# A nanobody against ribosomal protein eL18

The target is eL18, a large ribosomal subunit protein from unclassified Candidatus Altiarchaeales. Its site combines helical surfaces with neighboring loops and the C-terminal stretch.

Target sequence, possibly one domain of the protein: MPRTHEYEDPTRLRLIEELKEAARKNNAKIWRAIAKELSRSRKNRCSVNIWKINRYTSKGDVVVVPGKLLGDGTLDHKVEIAAFRFTESAKKKIEAAGGCVRTIPELVKKNPKGSNVIIMG

Starting nanobody, 123 residues: EVQLVESGGGLVQPGGSLRLSCAASGFTDDFIYGIGWVRRAPGKGEELVAYIYPVVDRTWYADSVKGRFTISADISKNTAYLQMNSLRVEDTAVYYCARIINVPRHWRDADYWGQGTLVTVSS

Predicted structure:
């Protein structure tokens, strides 16, 4: 693909570097994997809808979306979700189901090794 | 194009061991996946026997194989392995390697499957 992240969102670029450092510091492959997804060209970046979270997780799961979480679908159980970006609809549905939203750096701080974290892409 | 190629099947006596390999090729570096071993015995449905998600070092085993089978992965070779010890006649099946998106409990939604390798356990 012709595009890299050479002039992209500074927040995205900073997060990518933070994740690479967290992966090295904590010997945690999950953060490098997430950084790689965030580094993909704009066309190839992941977007995940609420229905996919609902279908593939159980109550109390911890999920990271290395991209944008969109609000399509329903969510019928509590989950803790970190994503690069949330739509307002997605946030509301997560909270209405008793779950919580986090930034990816907040999840790294809470769980530096990424144990039991599900990557949803 | 993405391909999963199984190997290591064969004929073994009860109590014996086999090691299955699943080599992935043609993947773009789309690292968000797990690898599962699914078996189909003659006249029976499919059963997920073991799963590994190497990115986070997660494994799962069906109760029918716990303590006897061990799944592992070598990420640098894009290969997953199933070490099968203390084999029983009931383990006779075609074993398929599958790429499982996201979580193992939804393995039926796997998006790539291998061709299968036959394991026969008999005297």
């Amino acid at each position: 693909m012709p595009r890299t992240h050479e002039y992209e969102d500074p927040t995205r670029l900073r997060l990518i570097e933070e994740l690479k450092e967290a992966a090295r510091k904590n010997n945690a492959k999950i953060w490098r994997a997430i950084a790689k997804e965030l580094s993909r060209s704009r066309k190839n970046r992941c977007s995940v809808n609420i229905w996919k979270i609902n279908r593939y997780t159980s109550k109390g799961d911890v999920v990271v979306v290395p991209g944008k979480l969109l609000g399509d679908g329903t969510l019928d159980h509590k989950v803790e979700i970190a994503a690069f970006r949330f739509t307002e609809s997605a946030k509301k549905k997560i909270e209405a189901a008793g779950g919580c939203v986090r930034t990816i750096p907040e999840l790294v701080k809470k769980n530096p090794k990424g144990s039991n974290v599900i990557i949803m892409g | 194009e993405v391909q999963l190629v199984e190997s290591g099947g064969g004929l073994v006596q009860p109590g014996g061991s086999l090691r299955l390999s699943c080599a992935a090729s043609g993947f773009t570096d789309d690292f968000i996946y797990g690898i599962g071993w699914v078996r189909r015995a003659p006249g029976k449905g499919e059963e997920l026997v073991a799963y590994i998600y190497p990115v986070v070092d997660r494994t799962w085993y069906a109760d029918s194989v716990k303590g006897r089978f061990t799944i592992s992965a070598d990420i640098s070779k894009n290969t997953a392995y199933l070490q099968m010890n203390s084999l029983r006649v009931e383990d006779t099946a075609v074993y398929y390697c599958a790429r499982i998106i996201n979580v193992p409990r939804h393995w039926r939604d796997a998006d790539y499957w291998g061709q299968g390798t036959l394991v026969t356990v008999s005297s």

Every structure and binding effect described here is computed rather than measured. Numbering runs sequentially along each chain and follows no antibody scheme. Each step makes a substitution in the incumbent, the best binder so far.

## CDR2 and the target's C-terminal stretch

Step 1. Which binds more strongly, the starting design or the variant with R to N at position 58?

Result: The starting design is predicted to be stronger and stays. Its R58 only grazes target N116 and V117. The shorter, uncharged asparagine yields no reliable model of the complex, so contacts cannot explain the loss.

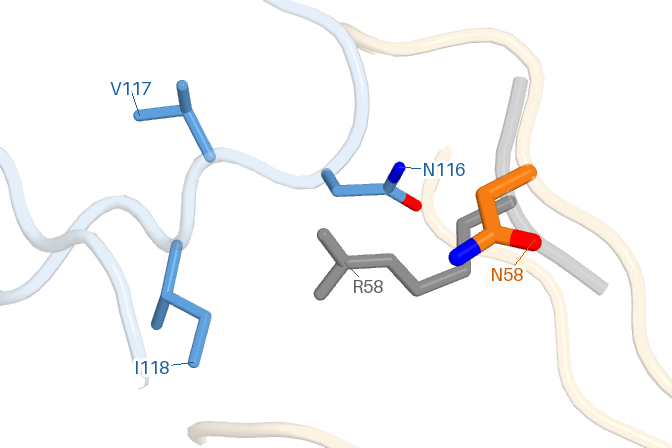
R to N at position 58, with the old side chain gray, the new one orange, and target N116, V117 and I118 blue. Here and below, any dashes link polar atoms that lie close in one sampled model; some don't hold up in repeat predictions, and the text doesn't count them.

## CDR3 and the surface around target Y56

Step 2. What does V to S at position 103 do to the interaction?

Result: Nothing notable in the prediction, and valine stays. V103 rests against target I118, while the small, polar serine finds no steady partner. Binder Y33 gains a hydrogen bond to the backbone of target G121, which may offset the lost packing.

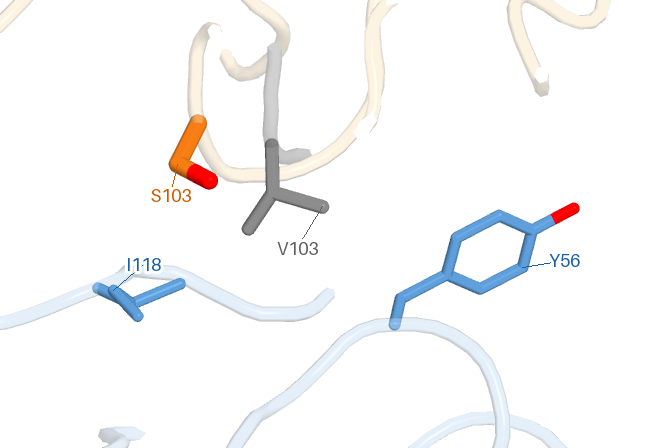
V to S at position 103, with target Y56 and I118.

Step 3. Would N to G at position 102 make the nanobody bind any differently?

Result: Yes, it is predicted to bind far more strongly, and becomes the incumbent. N102 lies against target M120, whereas glycine only brushes target Y56 and I118. The pose shifts, however: binder T28 gains a hydrogen bond to target R40, D30 a salt bridge with target K36, and Y33 a hydrogen bond to the backbone of target G121. Glycine has no side chain and permits unusual backbone angles, which may let the whole binder settle better.

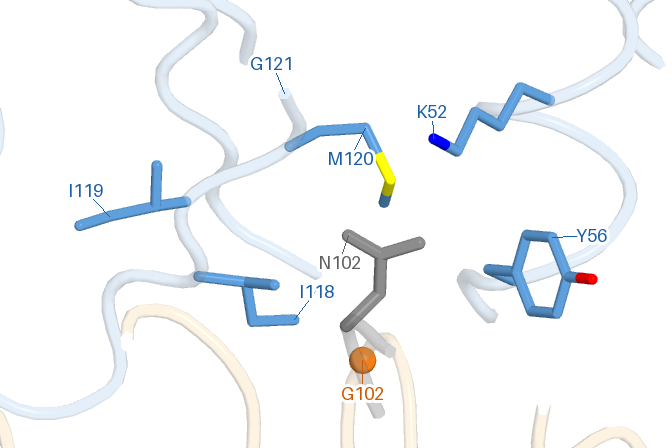
N to G at position 102, with target Y56, I118, M120 and G121.

Step 4. Is R to L at position 105 likely to harm binding?

Result: Yes, predicted binding weakens, so arginine stays. R105 hydrogen-bonds to target S58. Leucine instead sits against target W51 and K52 in a different pose, suggesting that its hydrophobic side chain encourages a less favorable arrangement.

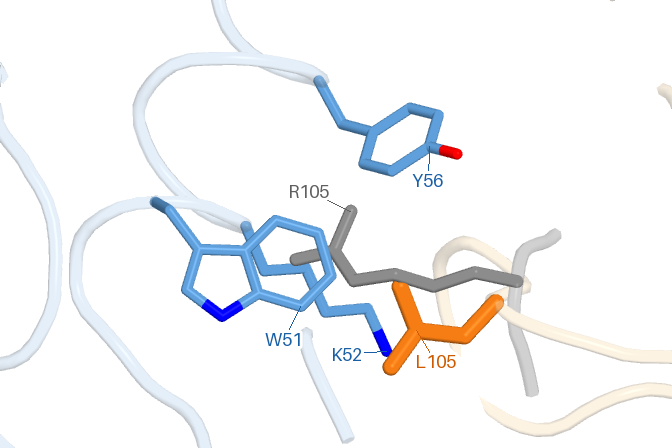
R to L at position 105, with the old binder laid onto the new pose beside target W51, K52 and Y56.

Step 5. How does I to P at position 101 compare with the incumbent in affinity?

Result: Its computed affinity falls short, and isoleucine stays. I101 packs against target K52, Y56 and M120, of which proline keeps only Y56. Binder D109 gains contacts with target R55 and Y56, but in CDR2, P54 loses its backbone hydrogen bond to target K29, and V55 its backbone bond and packing with target I30. Proline's rigid ring may disturb the fit well beyond its own loop.

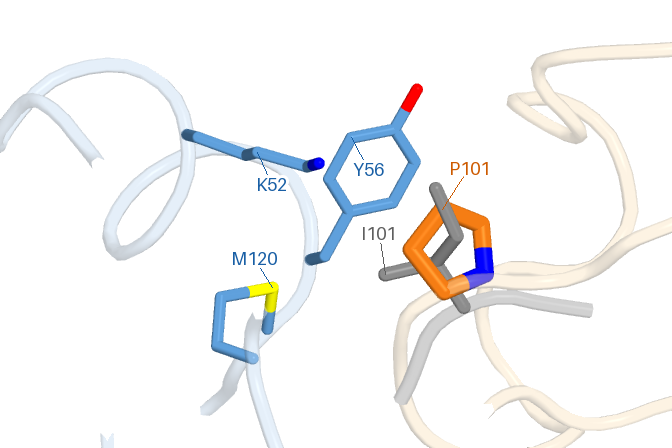
I to P at position 101, with target K52, Y56 and M120.

Step 6. Is it true that I to Y at position 101 leaves binding unaffected?

Result: No, binding is expected to drop, and the incumbent stands. Tyrosine keeps isoleucine's packing partners and adds a hydrogen bond to target K52. Yet binder Y33 loses its bond to target G121, Y53 its packing with target I118, and P54 its bond to target K29. Accommodating the bulky ring seems to cost more than the new bond returns.

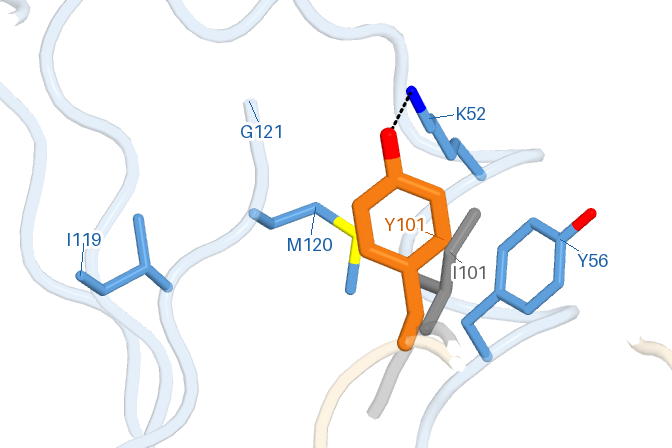
I to Y at position 101, with target K52, Y56, M120 and G121.

Step 7. With G102 now in place, which binds more strongly, the incumbent or the variant with V to S at position 103?

Result: The variant is predicted to be stronger and becomes the incumbent. Valine here only skims target Y56, D61 and I118, while serine's backbone hydrogen-bonds to that of target Y56. Binder H106 gains bonds to the backbone of target R55 and T57, although R105 loses its bond to target S58. The same substitution is neutral in step 2, so the neighboring glycine probably allows a loop position in which serine helps.

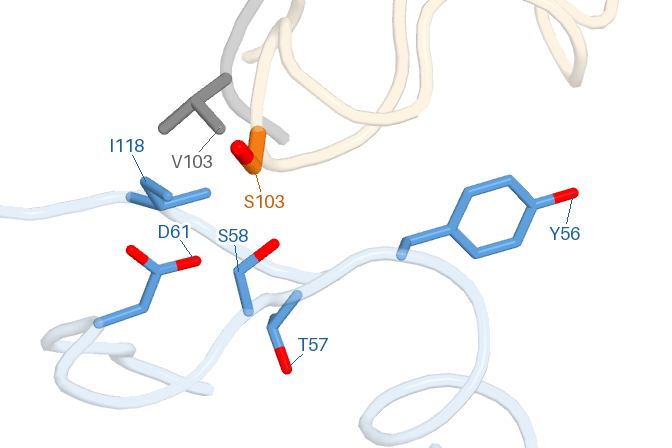
V to S at position 103, with target Y56, T57, S58, D61 and I118.

## CDR1 and the target's charged patch

Step 8. What does D to S at position 29 do to the interaction?

Result: The modelled interaction holds, and aspartate stays. Its salt bridge with target K36 gives way to a hydrogen bond from serine to target E37. This patch carries both charges, and one polar contact apparently replaces the other.

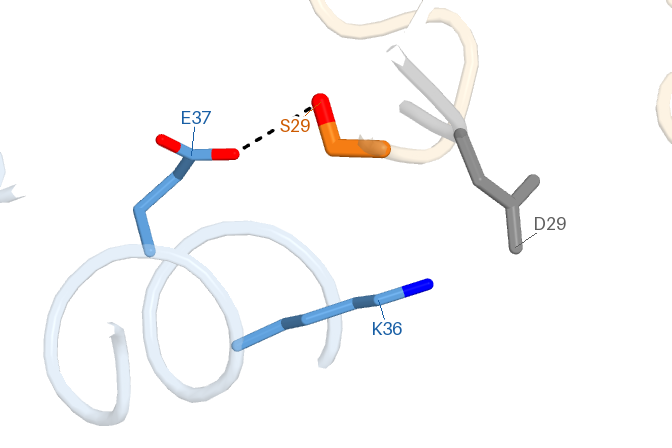
D to S at position 29, with target K36 and E37.

Step 9. Would T to Q at position 28 change how strongly the nanobody binds?

Result: No, the prediction is essentially the same, and threonine stays. Both residues merely graze target R40, so glutamine's extra reach seems unused. Binder D109 gains a backbone hydrogen bond to target Y56 without evident benefit.

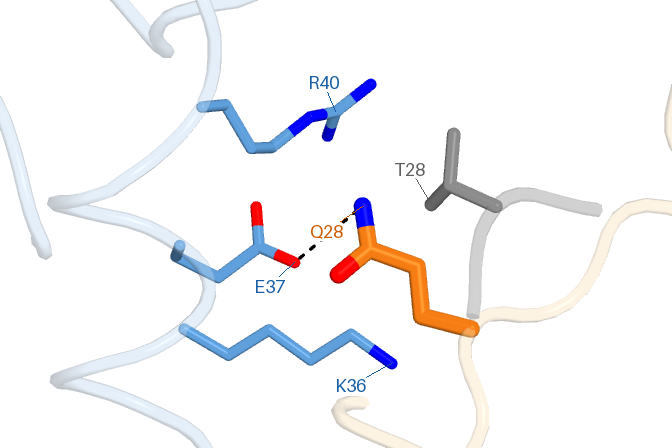
T to Q at position 28, with the old binder laid onto the new pose beside target K36, E37 and R40.

## Across the CDR loops

Step 10. Is I to L at position 101, in CDR3, likely to be harmful?

Result: No, it is predicted to be neutral, and isoleucine stays. I101 now lies against target Y56 and M120, while leucine retains only Y56. Compared with proline and tyrosine, a flexible aliphatic residue of isoleucine's size appears easier to accommodate.

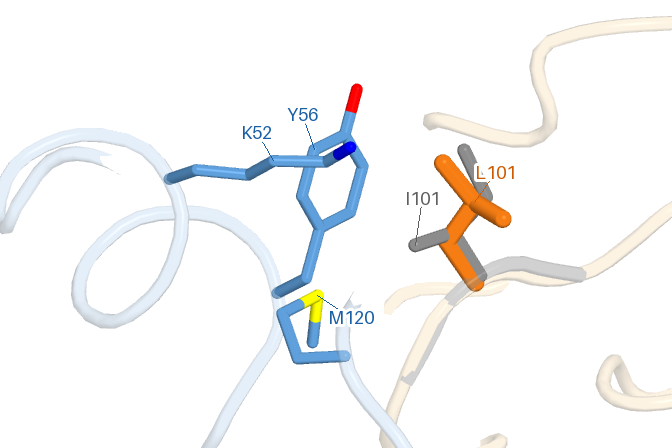
I to L at position 101, with target K52, Y56 and M120.

Step 11. How does F to L at position 31, in CDR1, compare with the incumbent?

Result: It matches closely in computed affinity and is not kept. F31 has no stable target contact, whereas leucine meets target A33, and binder V55 gains packing with target K29. Binder D29 gains a salt bridge with target R40 but also approaches the like-charged target E37, so the effects may cancel.

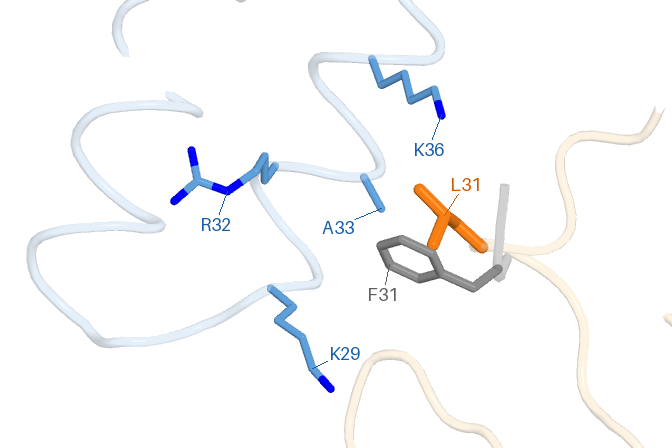
F to L at position 31, with target K29, R32, A33 and K36.

Step 12. Is it true that R to S at position 105, in CDR3, leaves binding unaffected?

Result: Yes, predicted binding is essentially unaffected, and arginine stays. R105 now only brushes target S58, and serine hydrogen-bonds to it. Given leucine's result, polarity may matter more here than length or charge.

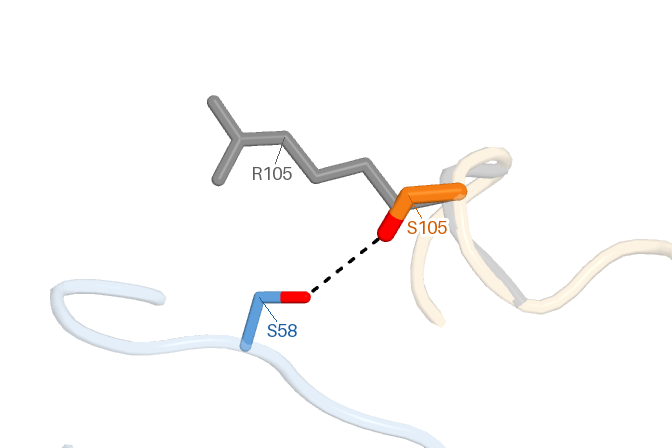
R to S at position 105, with target S58.

Step 13. Which binds more strongly, the incumbent or the variant with F to Y at position 31?

Result: Neither, as the predictions look equivalent, and phenylalanine stays. Tyrosine leans on target A33 and K36 where phenylalanine has no steady partner. As with leucine, extra packing against this helix seems to add little.

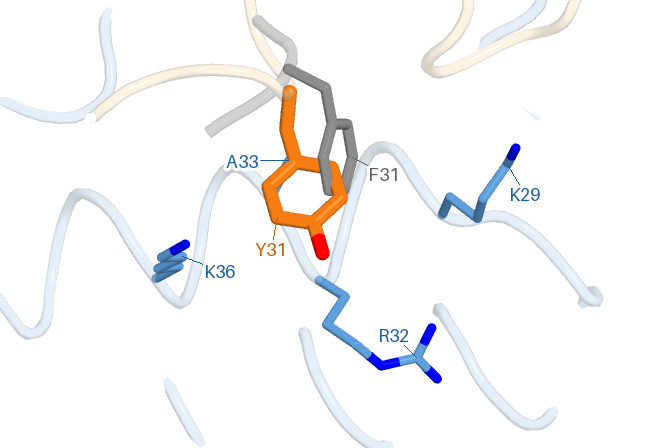
F to Y at position 31, with target K29, R32, A33 and K36.

Step 14. What does H to L at position 106, in CDR3, do to the interaction?

Result: It loosens the modelled interaction, so histidine stays. H106 packs against target Y56 and T57, and hydrogen-bonds to target S58 and the backbone of target R55 and T57. Leucine preserves the packing but none of those bonds, and binder P54 loses its backbone bond to target K29. This spot probably needs polar atoms as well as bulk.

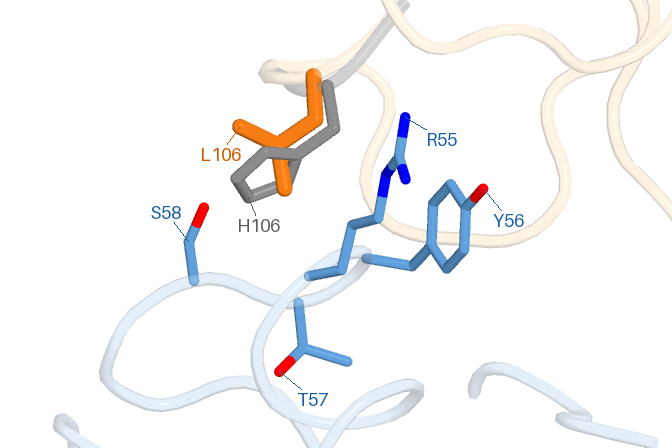
H to L at position 106, with target R55, Y56, T57 and S58.

Step 15. Would R to Q at position 58, in CDR2, alter binding?

Result: No, computed binding is about the same, and arginine stays. R58 now hydrogen-bonds to the backbone of target S115. Glutamine makes no lasting contact, though binder I101 gains packing with target K52. The charge looks dispensable here, and asparagine's poorer showing in step 1 could reflect its shorter side chain or the earlier design.

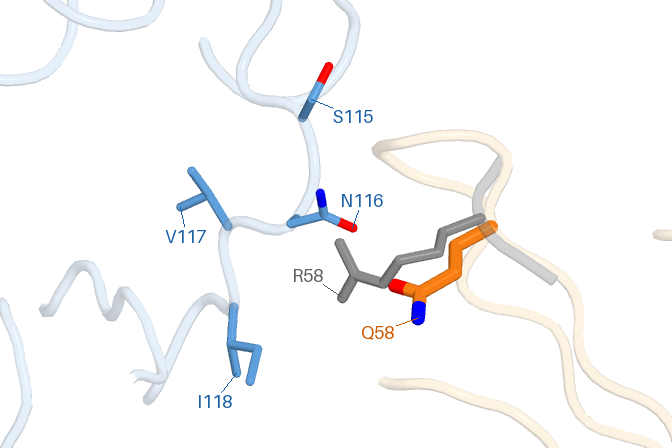
R to Q at position 58, with target S115, N116, V117 and I118.

Step 16. Is D to S at position 30, in CDR1, likely to harm binding?

Result: No, it is expected to be neutral, and aspartate stays. D30 lightly touches target K36 and E37, and serine does likewise while also skimming target A33. Such glancing contacts probably contribute little.

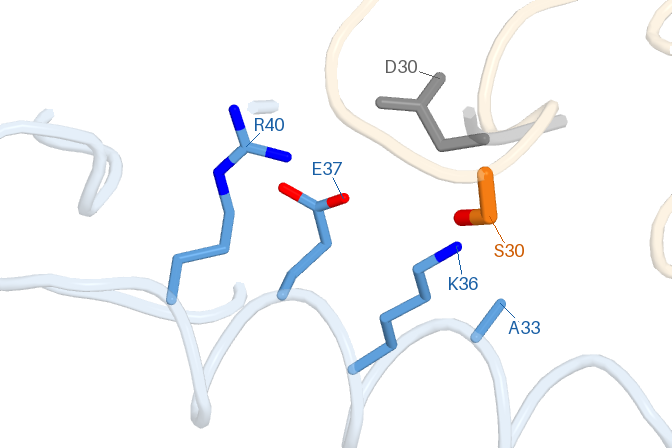
D to S at position 30, with target A33, K36, E37 and R40.

## The whole interface

The best design comes from step 7 and carries N to G at position 102 and V to S at position 103. It is predicted to bind far better than the start, with moderate confidence in its modelled interface.

Final sequence: EVQLVESGGGLVQPGGSLRLSCAASGFTDDFIYGIGWVRRAPGKGEELVAYIYPVVDRTWYADSVKGRFTISADISKNTAYLQMNSLRVEDTAVYYCARIIGSPRHWRDADYWGQGTLVTVSS

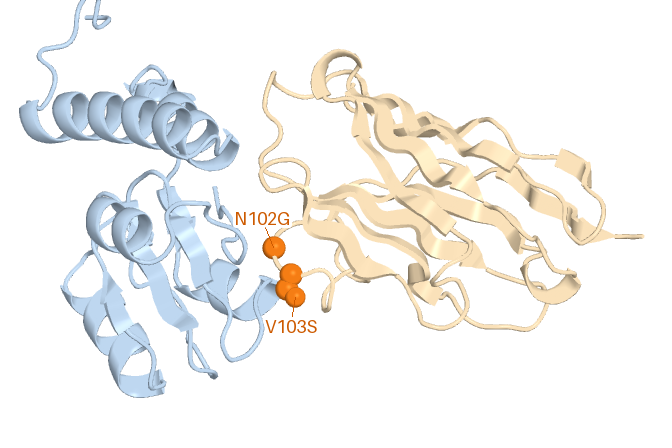
The final complex, with the target pale blue, the binder pale orange, and side chains that differ from the start as orange spheres.

The predictions favor a CDR3 fitted closely around target Y56: isoleucine or leucine at binder position 101, glycine at 102, serine at 103 alongside that glycine, and a hydrogen-bonding histidine at 106. Position 105 accepts arginine or serine.

In CDR2, binder Y53 engages target I118 and I119, V55 and V56 cover target I30, and D57 and the P54 backbone hold target K29. In CDR1, binder I32 rests against target E37 and I119. These positions are never varied, so their preferences remain untested. Binder positions 28 to 31 tolerate every substitution tried, without predicted gain.

The predictions disfavor proline or tyrosine at 101, leucine at 105 or 106, and, at least in the starting design, asparagine at 58. Overall, they favor small residues at 102 and 103 that appear to let CDR3 hydrogen-bond to the target's backbone while CDR2 keeps its contacts.